The starting design is a 71-residue minibinder that lays its third helix, with support from its first, against a helical surface of a secreted protein from Actinomycetes. All structures and binding effects described here are computed rather than measured, and they may be mistaken.

The target, which may be one domain of the full protein: MSRTRLERVRAAVGIASLALQQIEDDLGADDVDQAELAAILRELIEDTDPPGGFLAALAQLLTVAAKRAEQIEPDRDGDASCPLYEAAALLTDNAGMRLIWAANSLDSQGVSA

The starting binder: SEVEAYLASVRERMGNVKSVAEAREILRALGEETDRFARAGGDPDEVAEMVYAYLAHKDNVLYLERKEAAR

In silico complex, binder last:
Amino acid sequence: MSRTRLERVRAAVGIASLALQQIEDDLGADDVDQAELAAILRELIEDTDPPGGFLAALAQLLTVAAKRAEQIEPDRDGDASCPLYEAAALLTDNAGMRLIWAANSLDSQGVSA
Amino acid sequence: SEVEAYLASVRERMGNVKSVAEAREILRALGEETDRFARAGGDPDEVAEMVYAYLAHKDNVLYLERKEAAR
């Protein structure tokens, strides 16, 4: 049975939510230490090859949505696209920076010993 | 692109800051480079990308300033 595009997206969001639940469960493990927590936080940030990082992927998704909004209604002066571009930048350059700073703090507590 | 590579370098430098003063200097330099790129006739879409990055990092600096003031 074929699905509409929205039904496919809804299913994909459900899969992503389950993946995030798995990460929450892993973070709850009693034996997660400072080094492992820092490593987990870095996995959420854009890392080196292979390409990845949850924030980078979400930011790219928002950027694609922003470009589609401009294509659909180019005469709307960015009413939809600007907040999407800004959200993408906030994910990578603001929320991502907080994750980097947290991970760096955890590493400095564990590494210098 | 060259702009994306530059912005990636800004993220790396901001991630490694050891003081609020260092973070402020990174922000100032980003602002100057954004202005220079725009005045040189840079692609408007790339200029906007740099402006969005500047605003996000300005909030990073404000965060660091609040933390320092609270100590």

Along binder helix 3, Tyr52 rests on the target's Tyr85 and Glu86, while Ala56 and His57 sit against the target's Asp93. The binder's Asp59 and Asn60 make polar contacts with the target's Asn94 and Arg98, and its Asn60, Tyr63 and Leu64 gather around the target's Trp101. From helix 1, Arg11 forms a salt bridge with the target's Asp93, Met14 lies on the target's Met97 and Trp101, and the backbone of Gly15 hydrogen-bonds to the target's Asn104.

Each mutant is made from the best design so far and compared with it.

## Mutant 1: L64F

With L64F, predicted affinity falls. The binder's Leu64 lies against the target's Trp101, and with phenylalanine there the complex cannot be modelled with confidence. The rigid ring may be too bulky for the space beside the tryptophan, but there are no reliable new contacts to confirm this. Leucine stays.

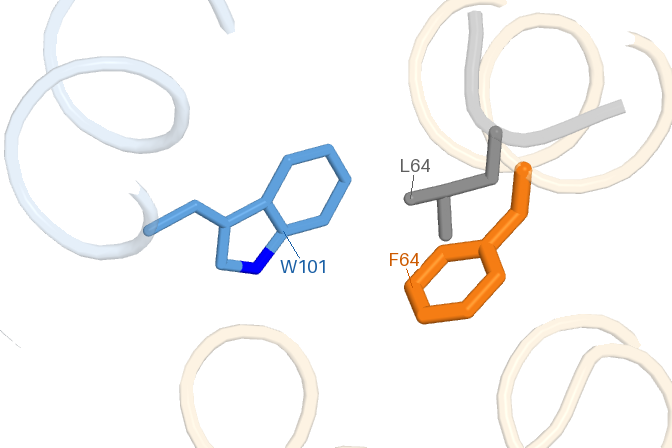
L64F beside the target's Trp101, with the old side chain in gray, the new one in orange and the target residue in blue. Throughout, dashed lines are the polar contacts of just the one model drawn; the description keeps to bonds found in a majority of the models.

## Mutant 2: H57W

The H57W mutant ranks worse than the starting design. The binder's His57, on helix 3, touches the target's Asp93, whereas the tryptophan version has no dependable placement on the target. A much larger, more hydrophobic ring is plausibly hard to fit next to that carboxylate.

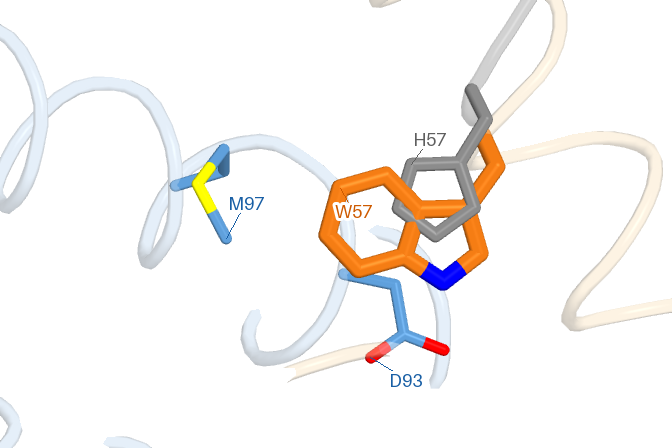
H57W with the target's Asp93 and Met97.

## Mutant 3: A53V

A53V raises predicted affinity. The binder's Ala53, on helix 3, only grazes the target's Asp93, while valine reaches far enough to sit against it. The added methyl groups probably fill a small gap, which seems to outweigh the binder's Arg11 losing its packing against the same aspartate. This mutant becomes the best design so far.

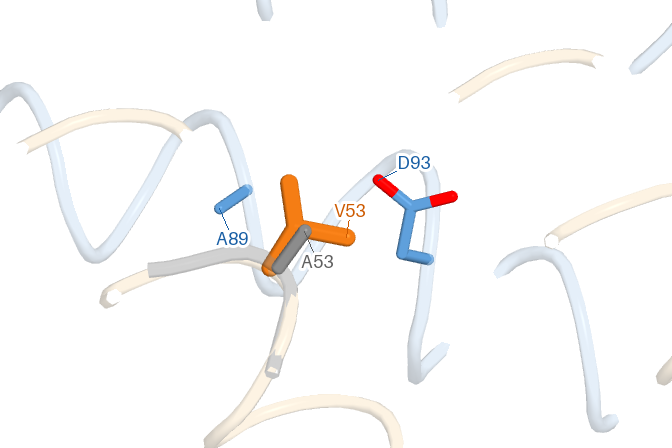
A53V with the target's Ala89 and Asp93.

## Mutant 4: H57M

Computed binding goes down with H57M. Methionine keeps the histidine's contact with the target's Asp93 and also reaches the target's Met97, and the binder's Arg11 settles back against Asp93. These gains do not explain the result. Since tryptophan also ranks worse, the position may suit a compact, polar ring, and histidine is kept.

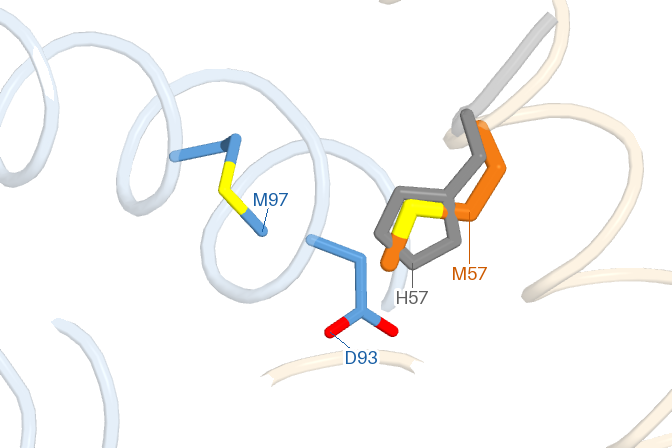
H57M with the target's Asp93 and Met97.

## Mutant 5: Y52N and Y63Q

Together, Y52N and Y63Q are predicted to be very harmful. The binder's Tyr52 covers the target's Tyr85 and Glu86, and its Tyr63 covers the target's Arg98 and Trp101. With smaller amides in their place, the binder's position becomes uncertain. The broad rings may anchor opposite ends of the helix 3 contact, though the loss cannot be assigned to either change alone.

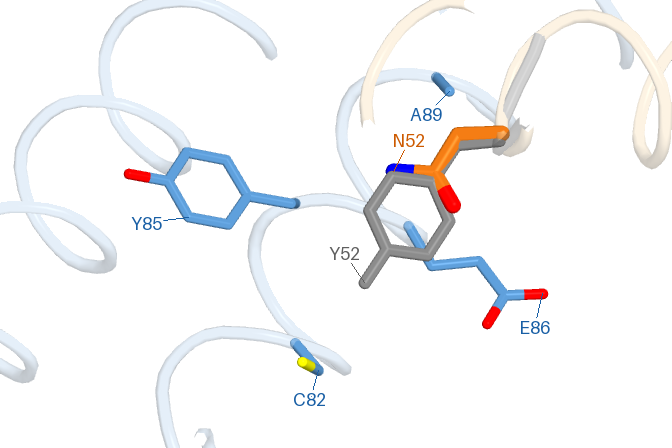
Y52N, laid onto the earlier design's pose, with the target's Cys82, Tyr85, Glu86 and Ala89.

## Mutant 6: M14I

The M14I mutant is predicted to bind more weakly. Isoleucine keeps the contact with the target's Met97 and the backbone hydrogen bond to its Trp101, but no longer lies against the tryptophan. Elsewhere in the binder, Arg11 and Val17 gain packing while His57 and Asn60 lose some. A side chain that branches near the backbone probably lacks methionine's reach.

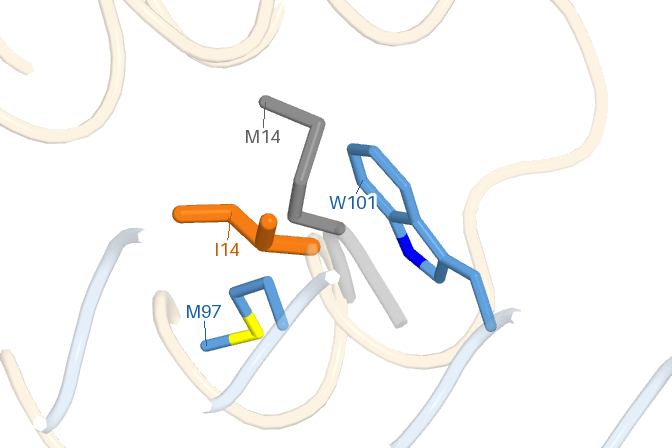
M14I with the target's Met97 and Trp101.

## Mutant 7: M14A

Predicted affinity falls sharply with M14A. Alanine likewise retains the target's Met97 and the backbone hydrogen bond while giving up the packing against the target's Trp101. A new hydrogen bond from the binder's His57 to the target's Asp93 does not make up for it. Alanine offers less nonpolar surface than isoleucine, which may account for the larger drop. The binder keeps Met14.

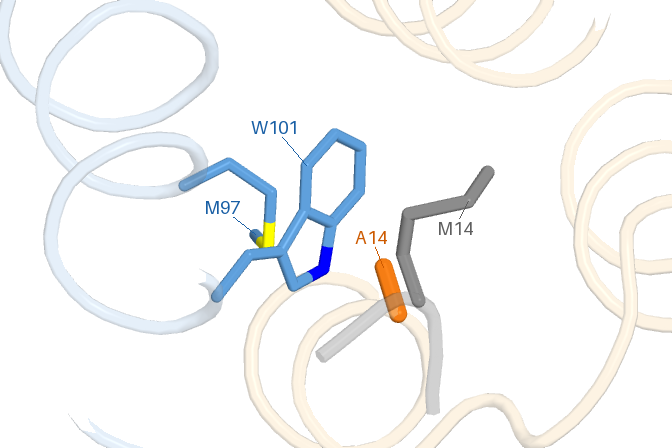
M14A with the target's Met97 and Trp101.

## Mutant 8: V20T and L55R

With V20T and L55R, computed binding goes up. Binder position 20, on helix 2, has no lasting contact with the target as either valine or threonine. Leu55 on helix 3 has none either, but arginine there forms a salt bridge with the target's Glu86, and the neighboring binder residue Ala56 gains contact with the target's Leu90. The new charge pair is the likelier cause, although neither change is tested alone. Both are carried forward.

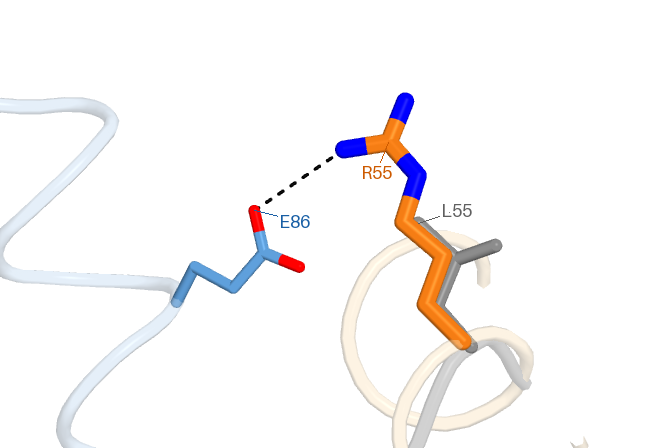
L55R with the target's Glu86.

## Mutant 9: V53F

V53F ranks worse than the best design so far. Phenylalanine touches the target's Asp93 as valine does, but the surroundings shift: the binder's Arg11 and Ala56 lose the target's Met97 and Leu90, respectively, while its Val17 and His57 gain contacts. The ring may overfill a space that valine fits, nudging the helices out of their previous seating.

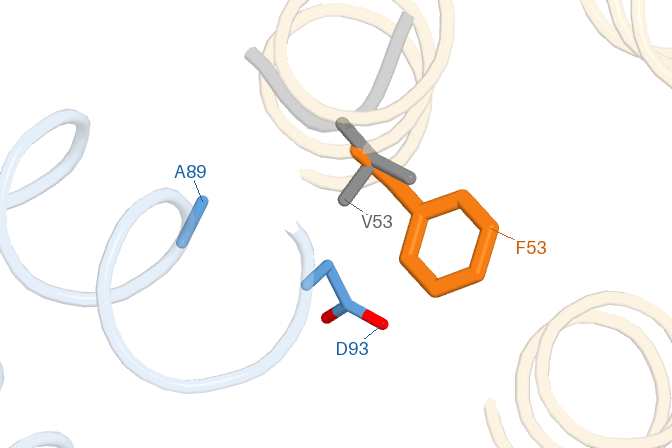
V53F with the target's Ala89 and Asp93.

## Mutant 10: L64M

L64M is predicted to be harmful. Both side chains lie against the target's Trp101, so the contacts offer no explanation. Methionine is more flexible and may pay more to be held in place. Taken with L64F, this suggests that leucine's shape matters as well as its hydrophobicity.

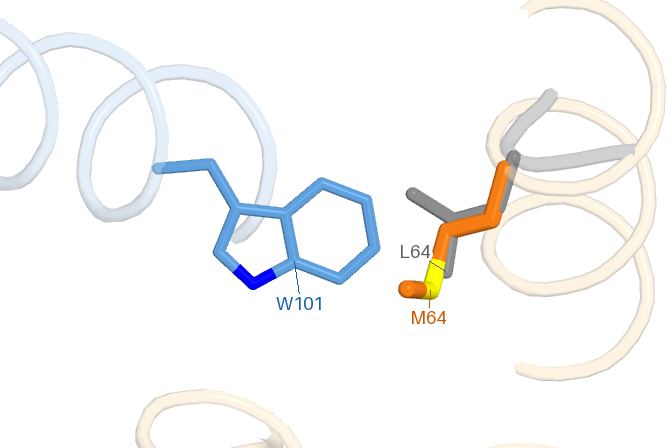
L64M with the target's Trp101.

## Mutant 11: E49R

The E49R mutant is predicted to bind more tightly. The binder's Glu49, on helix 3, makes no stable contact, and arginine only brushes the target's Ala89 and Asp93. So light a touch suggests an electrostatic effect: a negative charge becomes positive near an acidic stretch of the target, and charges can attract without close packing. Arg49 joins the best design so far.

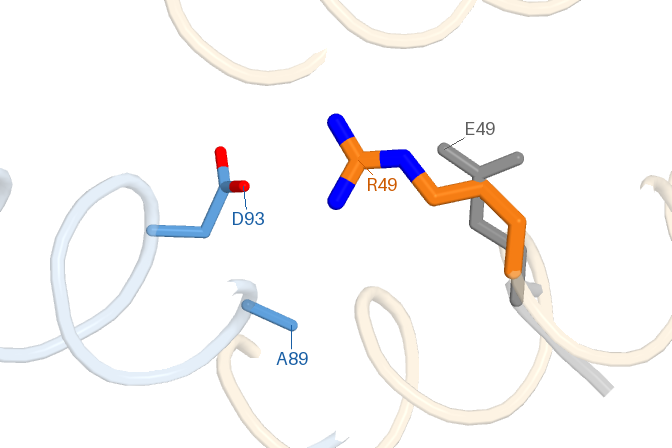
E49R with the target's Ala89 and Asp93.

## Mutant 12: H57R and N60S

Computed binding goes down steeply when H57R is combined with N60S. Beforehand, the binder's His57 rests on the target's Asp93, and its Asn60 hydrogen-bonds to the target's Asn94 and Asp93 backbone while touching Met97 and Trp101. Afterward, no trustworthy arrangement of the complex emerges. Serine may be too short to maintain that network, and arginine may fit poorly at position 57, but the two effects cannot be separated.

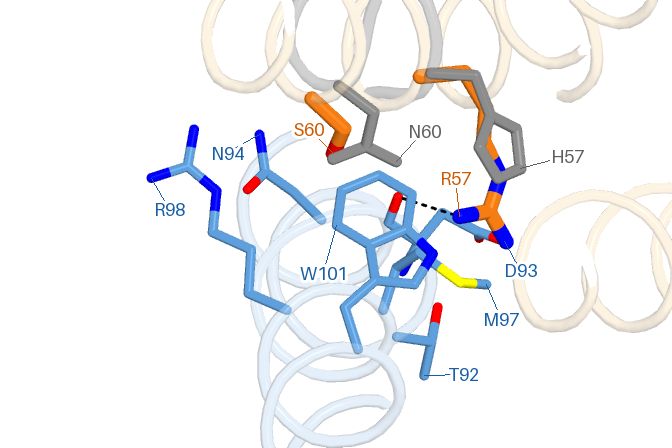
H57R and N60S with the target's Thr92, Asp93, Asn94, Met97, Arg98 and Trp101.

## Mutant 13: R49I

R49I lowers predicted affinity. The arginine's light contact with the target's Ala89 and Asp93 disappears, and isoleucine finds no steady partner. The binder's Tyr52 gains contact with the target's Cys82, but its Asp45 comes close to the target's Glu70, a like charge. Both that repulsion and the loss of the positive charge could contribute.

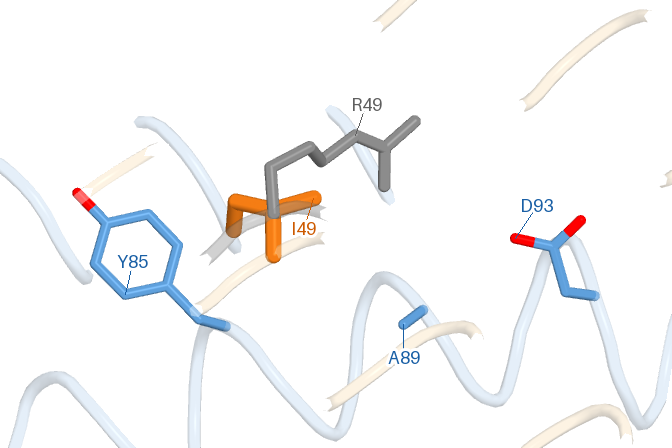
R49I with the target's Tyr85, Ala89 and Asp93.

## Mutant 14: V53A

V53A, which restores the starting residue, ranks worse. Alanine once again scarcely reaches the target's Asp93. The drop comes even though the binder's Arg49 now forms a salt bridge with that aspartate and its Arg11 touches the target's Thr92. With alanine apparently too small and phenylalanine too large, valine remains at position 53.

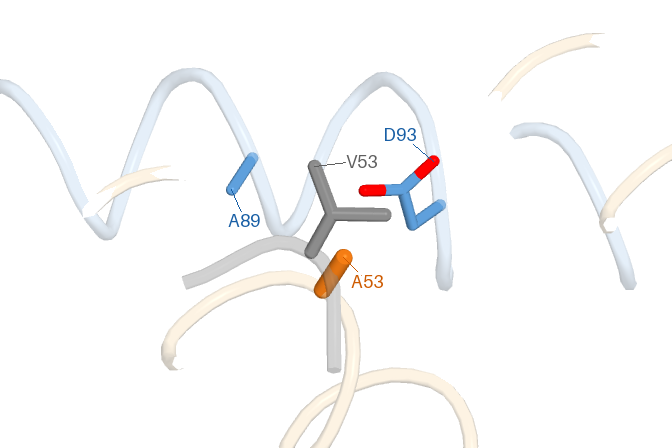
V53A with the target's Ala89 and Asp93.

## Mutant 15: R49A

With R49A, the binder is predicted to bind far more weakly. Alanine loses the glancing contact with the target's Ala89 and Asp93 and gains nothing in return. Both neutral replacements rank below arginine, which suggests that its benefit goes beyond removing the original glutamate's negative charge. The contacts do not show why alanine costs more than isoleucine.

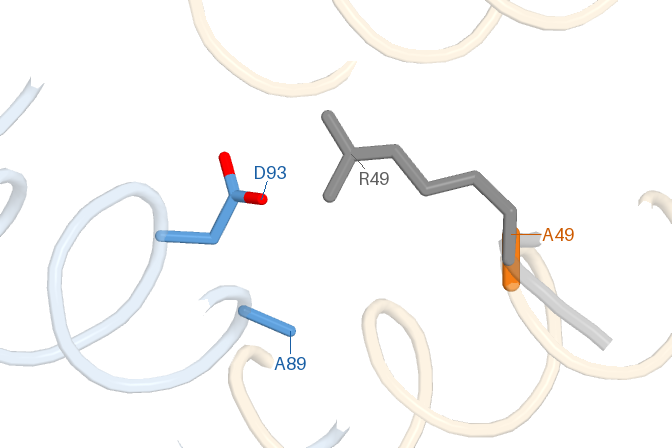
R49A with the target's Ala89 and Asp93.

## Mutant 16: M14I and G15Y

The mutant carrying M14I and G15Y ranks far worse. The binder's Ile14 keeps the target's Met97 but loses both the packing and the backbone hydrogen bond to its Trp101. The binder's Tyr15 lies against the target's Met97 and Ile100, but glycine's backbone hydrogen bond to the target's Asn104 is gone. M14I alone is already predicted to be harmful in an earlier design, and tyrosine may add to the cost by displacing this part of helix 1.

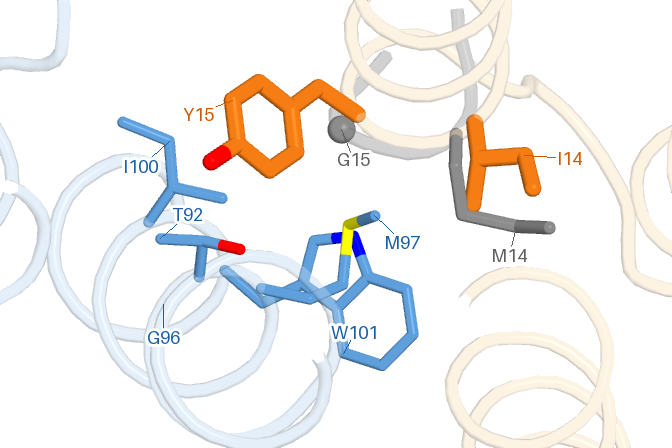
M14I and G15Y with the target's Thr92, Gly96, Met97, Ile100 and Trp101.

## Mutant 17: N60D

N60D is predicted to be harmless, ranking about the same as the best design so far. Aspartate, close to asparagine in shape, keeps the hydrogen bond to the target's Asn94 and the packing against its Met97 and Trp101. It trades the hydrogen bond to the target's Asp93 backbone for a salt bridge with the target's Arg98. Meanwhile the binder's His57 picks up a bond to that backbone, and its Met14 loses packing against Trp101. The gains and losses seem to cancel, and asparagine stays.

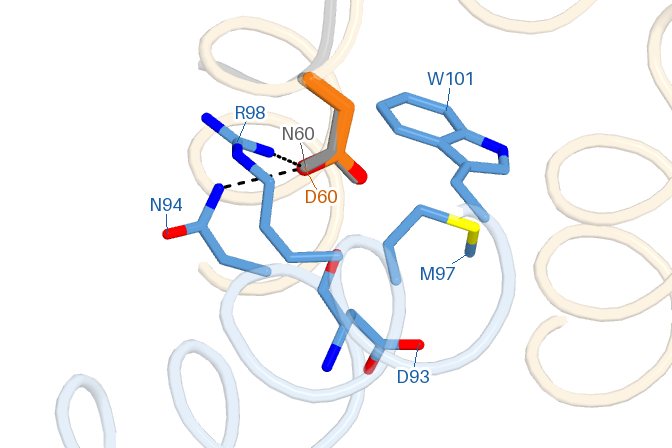
N60D with the target's Asp93, Asn94, Met97, Arg98 and Trp101.

## The best design overall

Mutant 11 is the best design overall. It carries V20T, E49R, A53V and L55R, ranks far better than the starting design, and has a confidently predicted interface.

Its sequence: SEVEAYLASVRERMGNVKSTAEAREILRALGEETDRFARAGGDPDEVARMVYVYRAHKDNVLYLERKEAAR

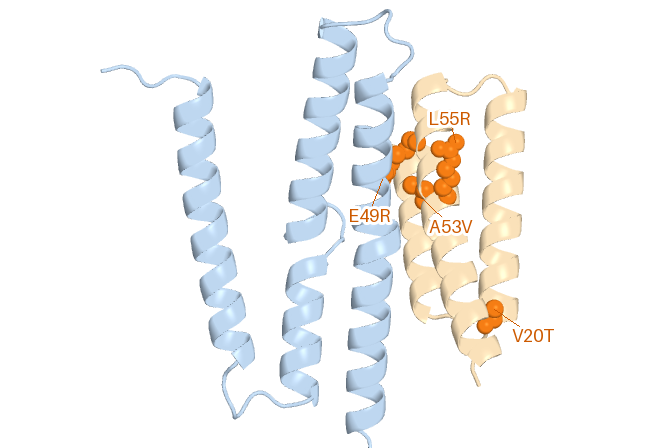
The whole final complex, with the target in pale blue, the binder in pale orange and the side chains that differ from the start as orange spheres.

## What this target wants from a binder

Around the target's Met97 and Trp101, the predictions favor nonpolar side chains of particular shapes: a long, unbranched methionine at binder position 14 and a leucine at 64. They also favor keeping Gly15, with its backbone hydrogen bond, and the aromatic pair Tyr52 and Tyr63, although the evidence for these binder residues comes only from combined changes.

Near the target's acidic Glu86 and Asp93, the predictions favor positive charge and a close fit. The binder's Arg49 ranks above glutamate, isoleucine and alanine, and its Arg11 and Arg55 form modelled salt bridges whose separate contributions are untested. Against Asp93 itself, a medium-sized valine at binder position 53 and a histidine at 57 rank best among the residues tried.

At the target's Asn94 and Arg98, the modelled interface is polar, carried by the binder's Asp59, the backbone of its Ala56, and position 60, where asparagine and aspartate serve about equally well.

The predictions argue against larger rings at binder positions 53, 57 and 64, methionine at 57 or 64, shorter side chains at 14, neutral or acidic residues at 49, and replacing both interface tyrosines with amides. An added contact is not enough by itself, since several mutants gain one and still rank worse.